Designing a nanobody against an Mss4-like protein

The target is an Mss4-like protein from Sordariales, possibly a single domain of it. The site is a surface of strands with neighbouring loops and helices.

Target sequence: MSAPYHGSCLCDGVRFTVSSGPMGITECYCGHCRKGSGGNSQIMAVFAGKDVTFESGQDRVATYTFTNTTSGKGKDKTFCKTCGAQLWTVPDAAKSSNLLLIRTSLLDEGLEMKPDNAIFTRTRPAWVPAIEGVENHEAAP

Starting nanobody: DVQLQASGGGSVQAGGSLRLSCVASQNILDFYMVGWYRQVPGSQRERVALIILGDIFYAGSVEGRFTISRDNAKNSIYLQMNNLKPEDSAVYYCRAVGFNDYWGQGTQVTVSS

Computed backbone of the complex, before any changes:
Amino acid sequence: MSAPYHGSCLCDGVRFTVSSGPMGITECYCGHCRKGSGGNSQIMAVFAGKDVTFESGQDRVATYTFTNTTSGKGKDKTFCKTCGAQLWTVPDAAKSSNLLLIRTSLLDEGLEMKPDNAIFTRTRPAWVPAIEGVENHEAAP
Amino acid sequence: DVQLQASGGGSVQAGGSLRLSCVASQNILDFYMVGWYRQVPGSQRERVALIILGDIFYAGSVEGRFTISRDNAKNSIYLQMNNLKPEDSAVYYCRAVGFNDYWGQGTQVTVSS
């Protein structure tokens, strides 16, 4: 896969591109990611934030900040106000991170983005098998 | 290119403490995974403590005794090692993963009984 990557929300009102490849692809099983995705986990491609460009719909996004994290620093979840689709997460709040964690389900190229690591696997449902070849990280309590 | 310089190793009695430091030559906020691994001669390098996307993960053998942290202003990653045991003796390597995978040169930790 090569840049650029193309993303959109469910209603197509928000469109964006990413001009570089992802640094890594992480599957997260924490409670926030399960609730945010509505599934067993959230799969996120890690990009440099400077490489993400809105093509349309920037005025349709909103941010939800949560602070119940191991570090105590807030994480910003950006979503479409119209359809509710979560676009990305900014770890460590915007002031202390250069990364965007883009949900692979929003990327046209996302079907080919196999995770290379999984985090918070202590809360993976027992009936969900681990993805083969993926490094697993359970959690800090 | 990125360079990681590890320091703070040494010899200590069992039950003692050491603090390891790793200084990066560029902004550590550009990495999605940073942390510490260790290696005993004849064995594979093993995970000790990682910060992945801002969240902290420990190996079970060190949980509750070791604390990883970072100081973004100093481009530094730290490992506070308390209640050290002889089995913690190893060369400790820092790692930073972004677009590329970088390793420090290592620092020796020796814990005597």

All structures and binding outcomes here are computed, not measured. Numbering is sequential along each chain, not an antibody scheme. Target residues are marked as such; all others are the binder's, whose binding loops are CDR1, CDR2 and CDR3.

1. Is predicted binding better with methionine in place of Phe31 (CDR1) and tryptophan in place of Phe99 (CDR3), or not? Not; it's worse than the start. Position 31 loses its light touch on target Leu99. Trp99 keeps target Ser20 and Met23 but trades target Ala48 for Gly21, and the binder shifts.

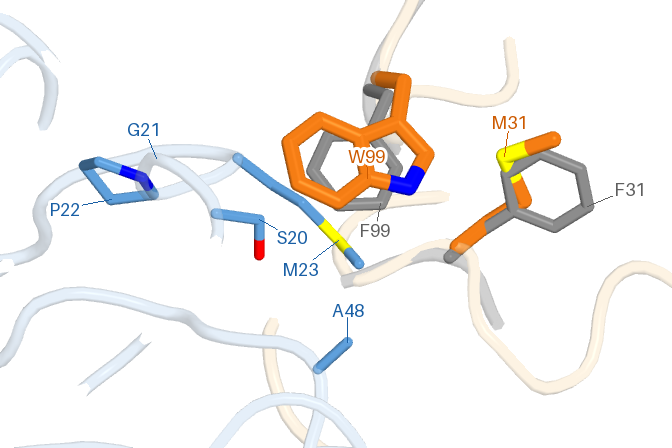
Met31 and Trp99 (orange) over the old side chains (gray), with target Ser20, Met23 and Ala48 (blue). Each close-up shows one of several predicted models, with close polar atoms joined by dashes; the discussion ignores those that don't recur across predictions.

2. Is complex formation favoured or disfavoured by glutamine in place of Gly98 and tyrosine in place of Phe99, both in CDR3? Favoured, in the prediction. Gln98 supplies a side chain to rest against target Met23, which glycine only grazes. Tyr99 keeps that methionine but leaves target Ser20 and Ala48, while Tyr32 gains hydrogen bonds to target Asp116 and Asn117. This design becomes the current lead.

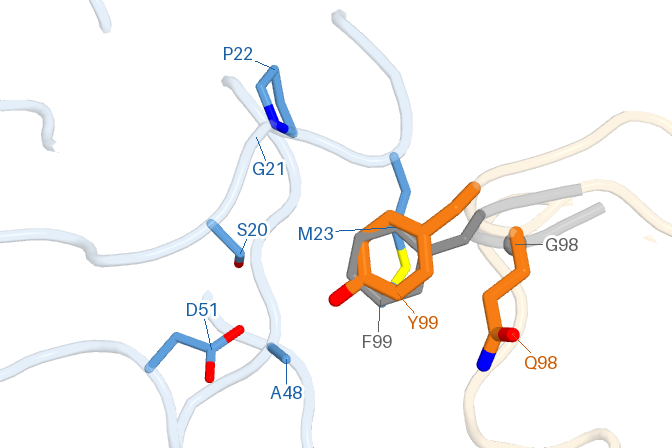
Mutations to Gln98 and Tyr99, with target Ser20, Met23 and Ala48.

3. Is this binder improved by glutamine in place of Asp30, arginine in place of Met33 and glutamine in place of Phe57? It appears not; predicted binding worsens sharply, with no reliable placement. In the current lead, Asp30 hydrogen-bonds to target Asn98's backbone, Met33 grazes target Asn117, and CDR2's Phe57 covers target Ile119, Phe120 and His137 through Ala139. Losing that ring may contribute.

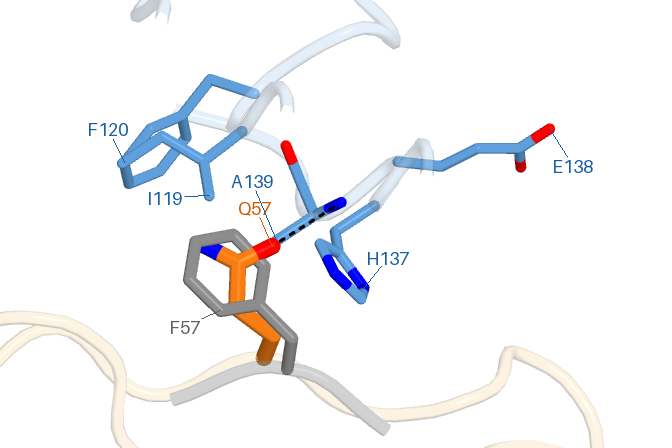
Glutamine in place of Phe57, with target Ile119, Phe120 and His137.

4. Would isoleucine in place of Met33 (CDR1) and methionine in place of Ile52 (CDR2) strengthen the binder's grip? No, the modelled grip weakens greatly, and no convincing complex emerges. Ile52 ordinarily sits against target Ile119 and His137, where a longer, flexible chain may fit poorly, though neither mutation is tested alone.

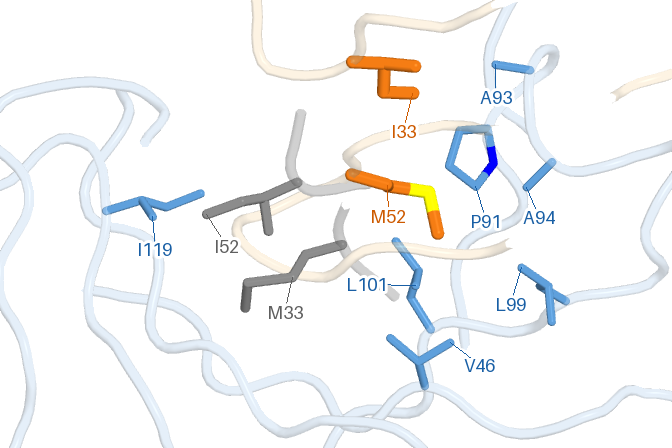
Mutations to Ile33 and Met52, with target Val46, Leu101 and Ile119.

5. Could you tell me whether affinity improves with methionine in place of Leu29, tyrosine in place of Leu53 and methionine in place of Gln98? No, predicted affinity drops steeply. Met29 makes a backbone hydrogen bond to target Ser97, and Met98 retains target Met23. In CDR2, Tyr53 keeps target Val46 and Leu101 but loses target Thr26, while Tyr32 loses its bond to target Asn117. The new ring may be too bulky.

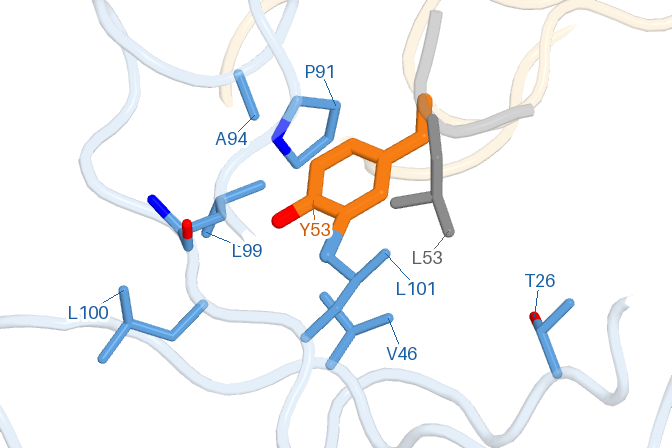
Tyrosine in place of Leu53, with target Thr26, Val46 and Leu101.

6. What is the verdict on isoleucine in place of Leu53 and phenylalanine in place of Gln98: tighter, looser or the same? Much looser, as modelled, with no dependable pose. In the current lead, Leu53 meets target Thr26, Val46 and Leu101, and Gln98 meets target Met23. Both replacements are hydrophobic, so shape may be the difficulty.

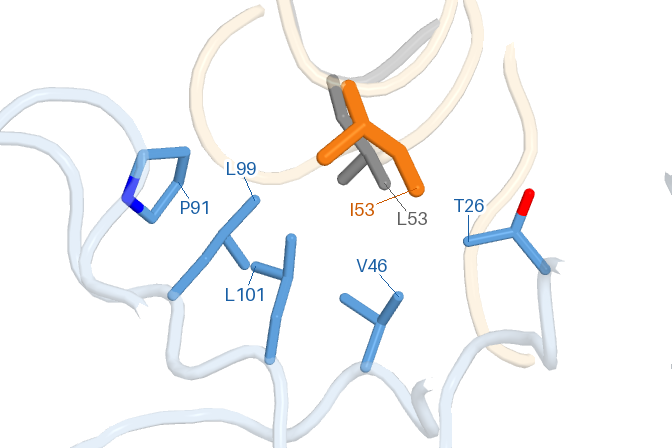
Isoleucine in place of Leu53, overlaid on the earlier pose beside target Thr26, Val46 and Leu101.

7. Is binding better with lysine in place of Leu50, tyrosine in place of Asp55 and arginine in place of Val97, or not? Better, the prediction says. Where leucine and valine hardly reach the target, CDR2's Lys50 hydrogen-bonds to target Asn117 and forms a salt bridge with target Glu135, and CDR3's Arg97 bonds to target Met23's backbone. Tyr55 exchanges a salt bridge with target Lys75 for a hydrogen bond and adds packing against target Ile119. Longer reach plausibly helps, and all three mutations join the current lead.

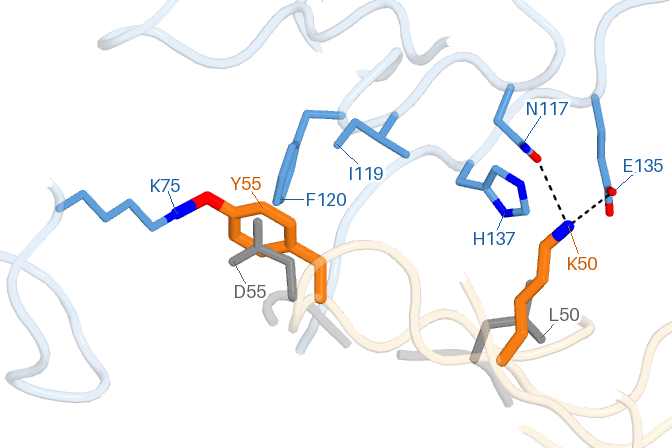
Mutations to Lys50 and Tyr55, with target Lys75, Asn117, Phe120 and Glu135.

8. Is complex formation favoured or disfavoured by threonine in place of Leu29, arginine in place of Tyr32 and histidine in place of Tyr99? Strongly disfavoured, by computation, leaving the binder's position uncertain. Beforehand, Leu29 touches target Ser96 and Tyr99 target Met23. CDR1's Tyr32 lies over target Met23, Gly24 and Val46 while bonding to target Thr26, Asp116 and Asn117, a double role arginine probably cannot fill.

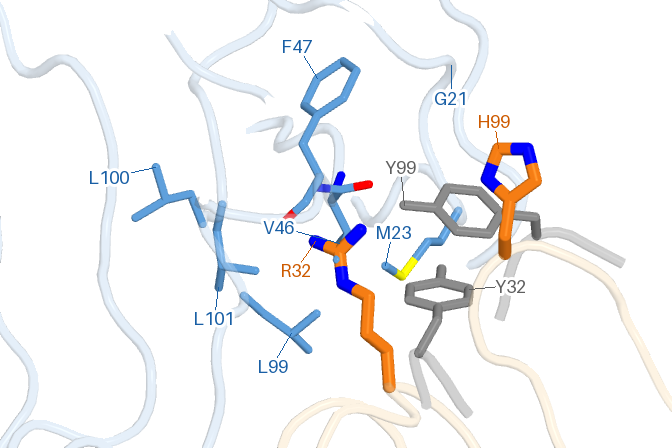
Mutations to Arg32 and His99, overlaid on the earlier pose beside target Met23 and Val46.

9. Is this binder improved by serine in place of Asp30 and arginine in place of Tyr99? It appears not; computed binding worsens. Position 30 stays marginal and Arg99 still meets target Met23. The cost may be indirect, since Tyr32 stops packing against target Asp116 and Tyr58 leaves target Pro141.

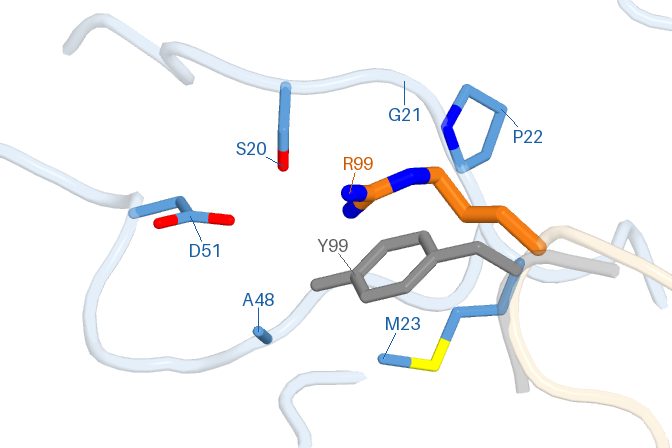
Arginine in place of Tyr99, with target Ser20, Met23 and Asp51.

10. Would glutamine in place of Leu53, phenylalanine in place of Tyr58 and isoleucine in place of Gln98 strengthen the grip? No, it is predicted to weaken. Gln53 gains a hydrogen bond to target Thr26 but leaves target Val46, perhaps a poor trade on a largely hydrophobic patch. Phe58 loses target Pro141, while Ile98 keeps target Met23.

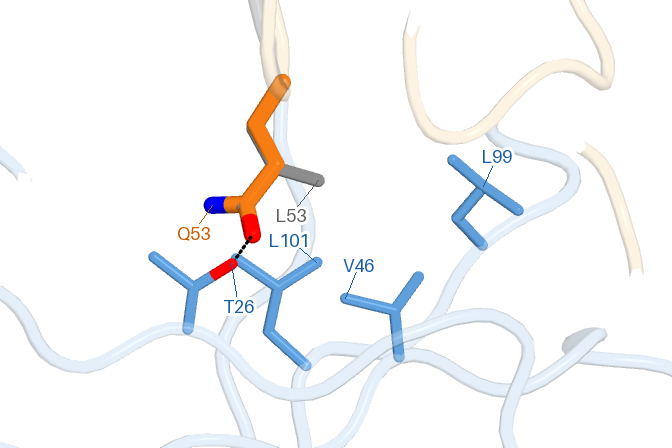
Glutamine in place of Leu53, with target Thr26, Val46 and Leu101.

11. Could you say whether asparagine in place of Asp30 and leucine in place of Met33 improve affinity? Yes, predicted affinity improves. In CDR1, Asn30 brushes the target much as aspartate does, and Leu33 now just reaches target Asn117. Elsewhere, Leu53 loses target Thr26. These contacts do not explain the gain, but both mutations enter the current lead.

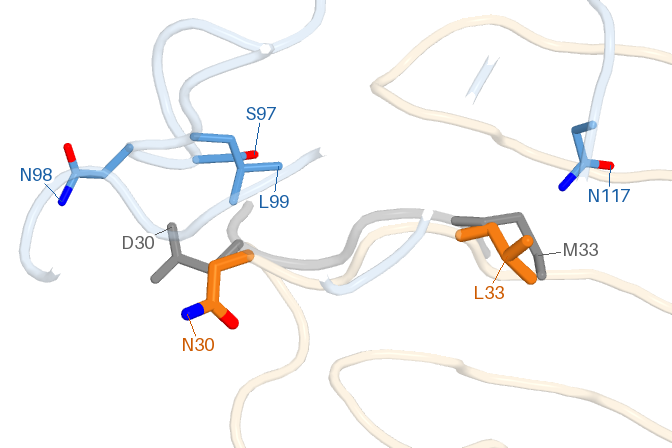
Mutations to Asn30 and Leu33, with target Ser97, Leu99 and Asn117.

12. Is binding tighter, looser or the same with threonine in place of Asn30, leucine in place of Tyr55 and proline in place of Phe57? Far looser, as predicted. Thr30 remains peripheral, and Leu55 trades target Pro91 and Ala93 for target Ile119 and Ala140. Pro57 holds only target His137, giving up target Ile119, Phe120 and Ala139. The lost aromatic surface probably matters.

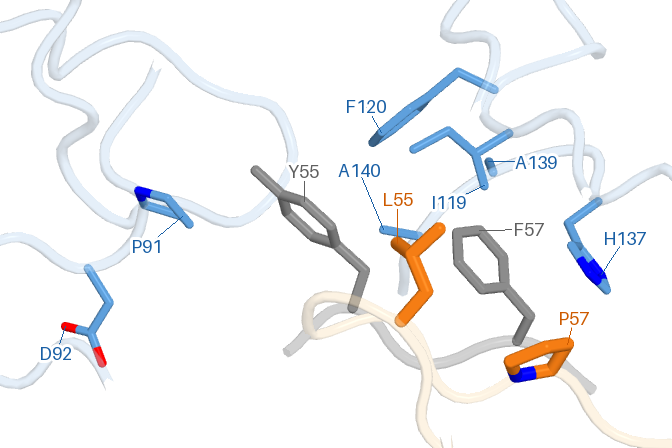
Mutations to Leu55 and Pro57, with target Pro91, Ile119, Phe120 and His137.

13. Is binding better with glutamate in place of Arg97 and isoleucine in place of Gln98, or not? Not; it's expected to be much worse. Ile98 keeps target Met23, but Glu97 loses arginine's bond to that residue's backbone and brings negative charge near target Asp116, suggesting repulsion.

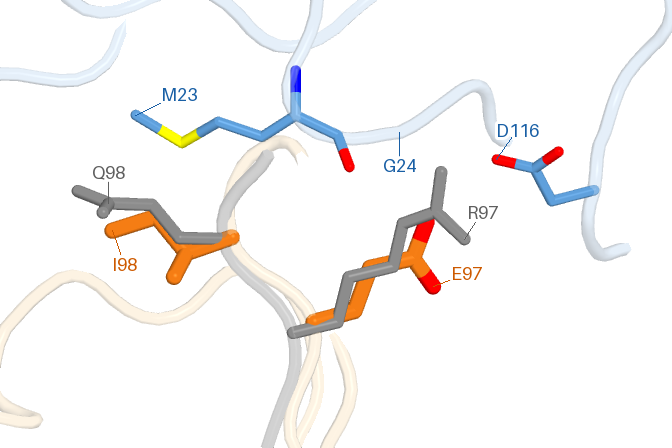
Mutations to Glu97 and Ile98, with target Met23 and Asp116.

14. Is complex formation favoured or disfavoured by asparagine in place of Tyr32 and threonine in place of Ile52? Heavily disfavoured in the model, which finds no trustworthy arrangement. These smaller polar residues probably cannot replace Tyr32's packing and hydrogen bonds or Ile52's contact with target Asn117 and His137.

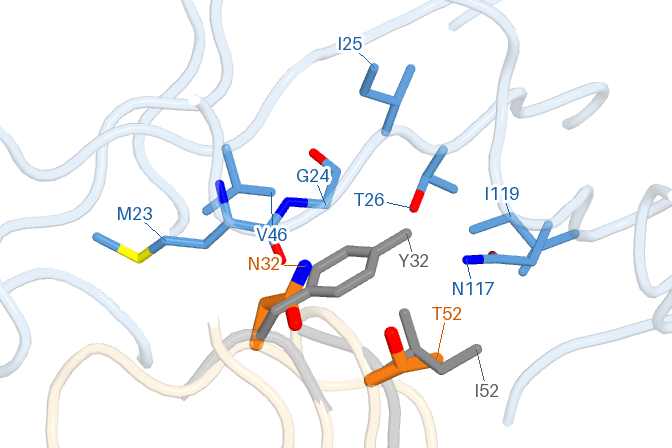
Mutations to Asn32 and Thr52, with target Met23, Thr26, Val46 and Asn117.

15. Is this binder improved by tyrosine in place of Lys50 and isoleucine in place of Arg97? It appears not; predicted binding worsens greatly. Tyr50 hydrogen-bonds to target His137 but forfeits target Asn117 and Glu135, and isoleucine's side chain cannot bond to target Met23's backbone. Removing positive charges near acidic target residues is a likely cost.

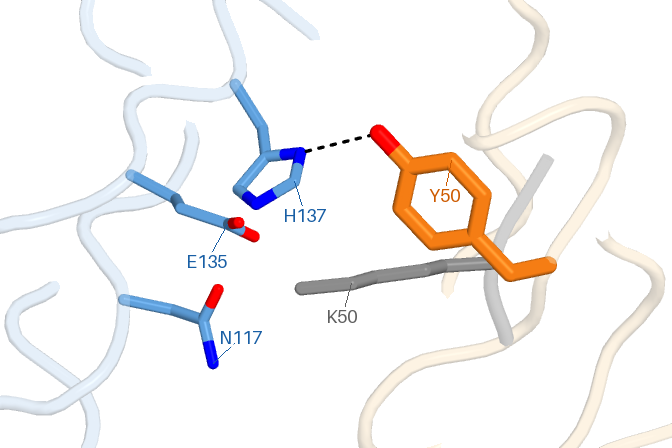
Tyrosine in place of Lys50, with target Asn117, Glu135 and His137.

16. Would leucine in place of Phe57 and lysine in place of Arg97 strengthen the grip? No, the computed grip is far weaker. Lys97 preserves the charge and the bond to target Met23, whereas Leu57 loses target Ile119, Phe120 and Ala139. This points toward the missing ring without isolating it.

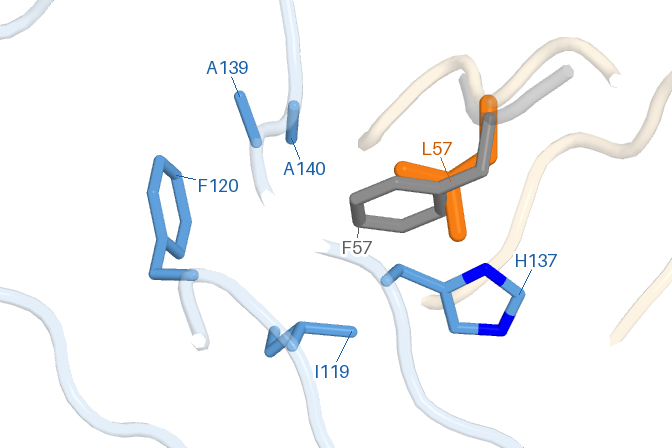
Leucine in place of Phe57, with target Ile119, Phe120 and His137.

17. Could you tell me whether affinity improves with leucine in place of Lys50 and glycine in place of both Gln98 and Asn100? No, modelled affinity drops. Leu50 cannot make lysine's bonds to target Asn117 and Glu135, Gly98 only skims target Met23, and position 100 has no stable contact either way. Tyr32 also loses its bonds to target Thr26 and Asn117.

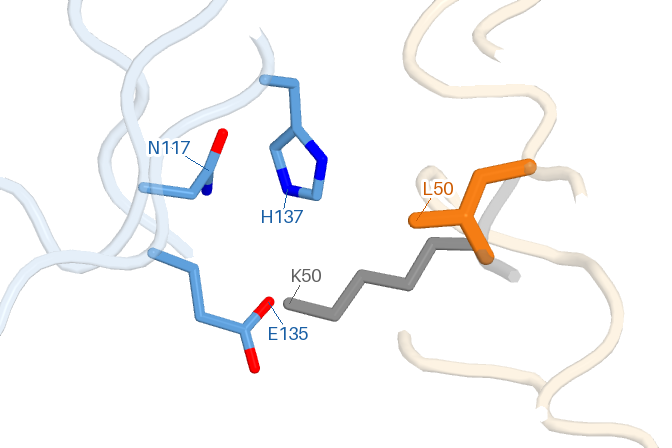
Leucine in place of Lys50, with target Asn117, Glu135 and His137.

18. What is the verdict on valine in place of Leu29, isoleucine in place of Phe57 and lysine in place of Tyr99: tighter, looser or the same? Much looser, by prediction. Val29 keeps the backbone bond to target Ser97, but Ile57 retains only target His137 and Lys99 merely brushes target Ser20 through Met23. Lost ring packing again seems costly.

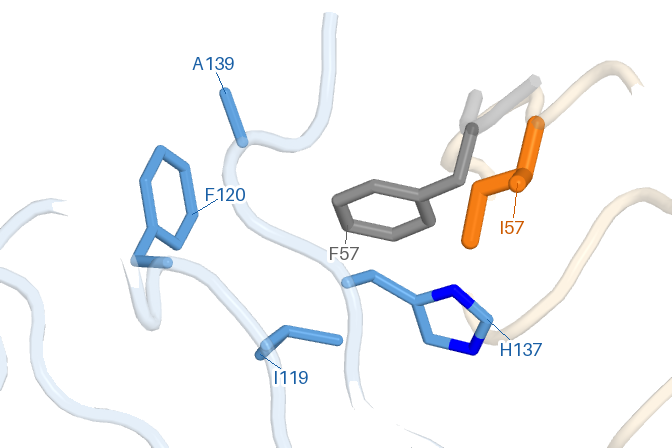
Isoleucine in place of Phe57, with target Ile119, Phe120 and His137.

Design 11 is the best overall, with a confidently modelled interface and far better predicted binding than the start. It carries Asn30, Leu33, Lys50, Tyr55, Arg97, Gln98 and Tyr99.

Final sequence: DVQLQASGGGSVQAGGSLRLSCVASQNILNFYLVGWYRQVPGSQRERVAKIILGYIFYAGSVEGRFTISRDNAKNSIYLQMNNLKPEDSAVYYCRARQYNDYWGQGTQVTVSS

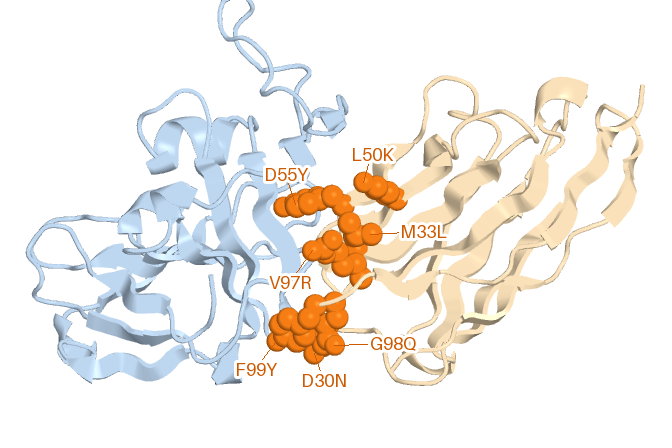
The final complex, with the target pale blue, the binder pale orange and mutated side chains as orange spheres.

Because mutations always come in groups, each position's preference is an inference. The predictions favour tyrosine at 32, packing near target Met23 and Val46 while hydrogen-bonding to target Thr26, Asp116 and Asn117, and phenylalanine at 57, spanning target Ile119, Phe120 and His137. They favour aliphatic Ile52 and Leu53, supported by Tyr55. Long, positive side chains suit position 50, where lysine pairs with target Glu135, and position 97, where arginine reaches target Met23's backbone, with Gln98 and Tyr99 resting against that methionine.

The predictions disfavour designs that remove the ring at 32 or 57, reshape 52 or 53 or make them polar, drop the positive charge at 50, or put an acid near target Asp116.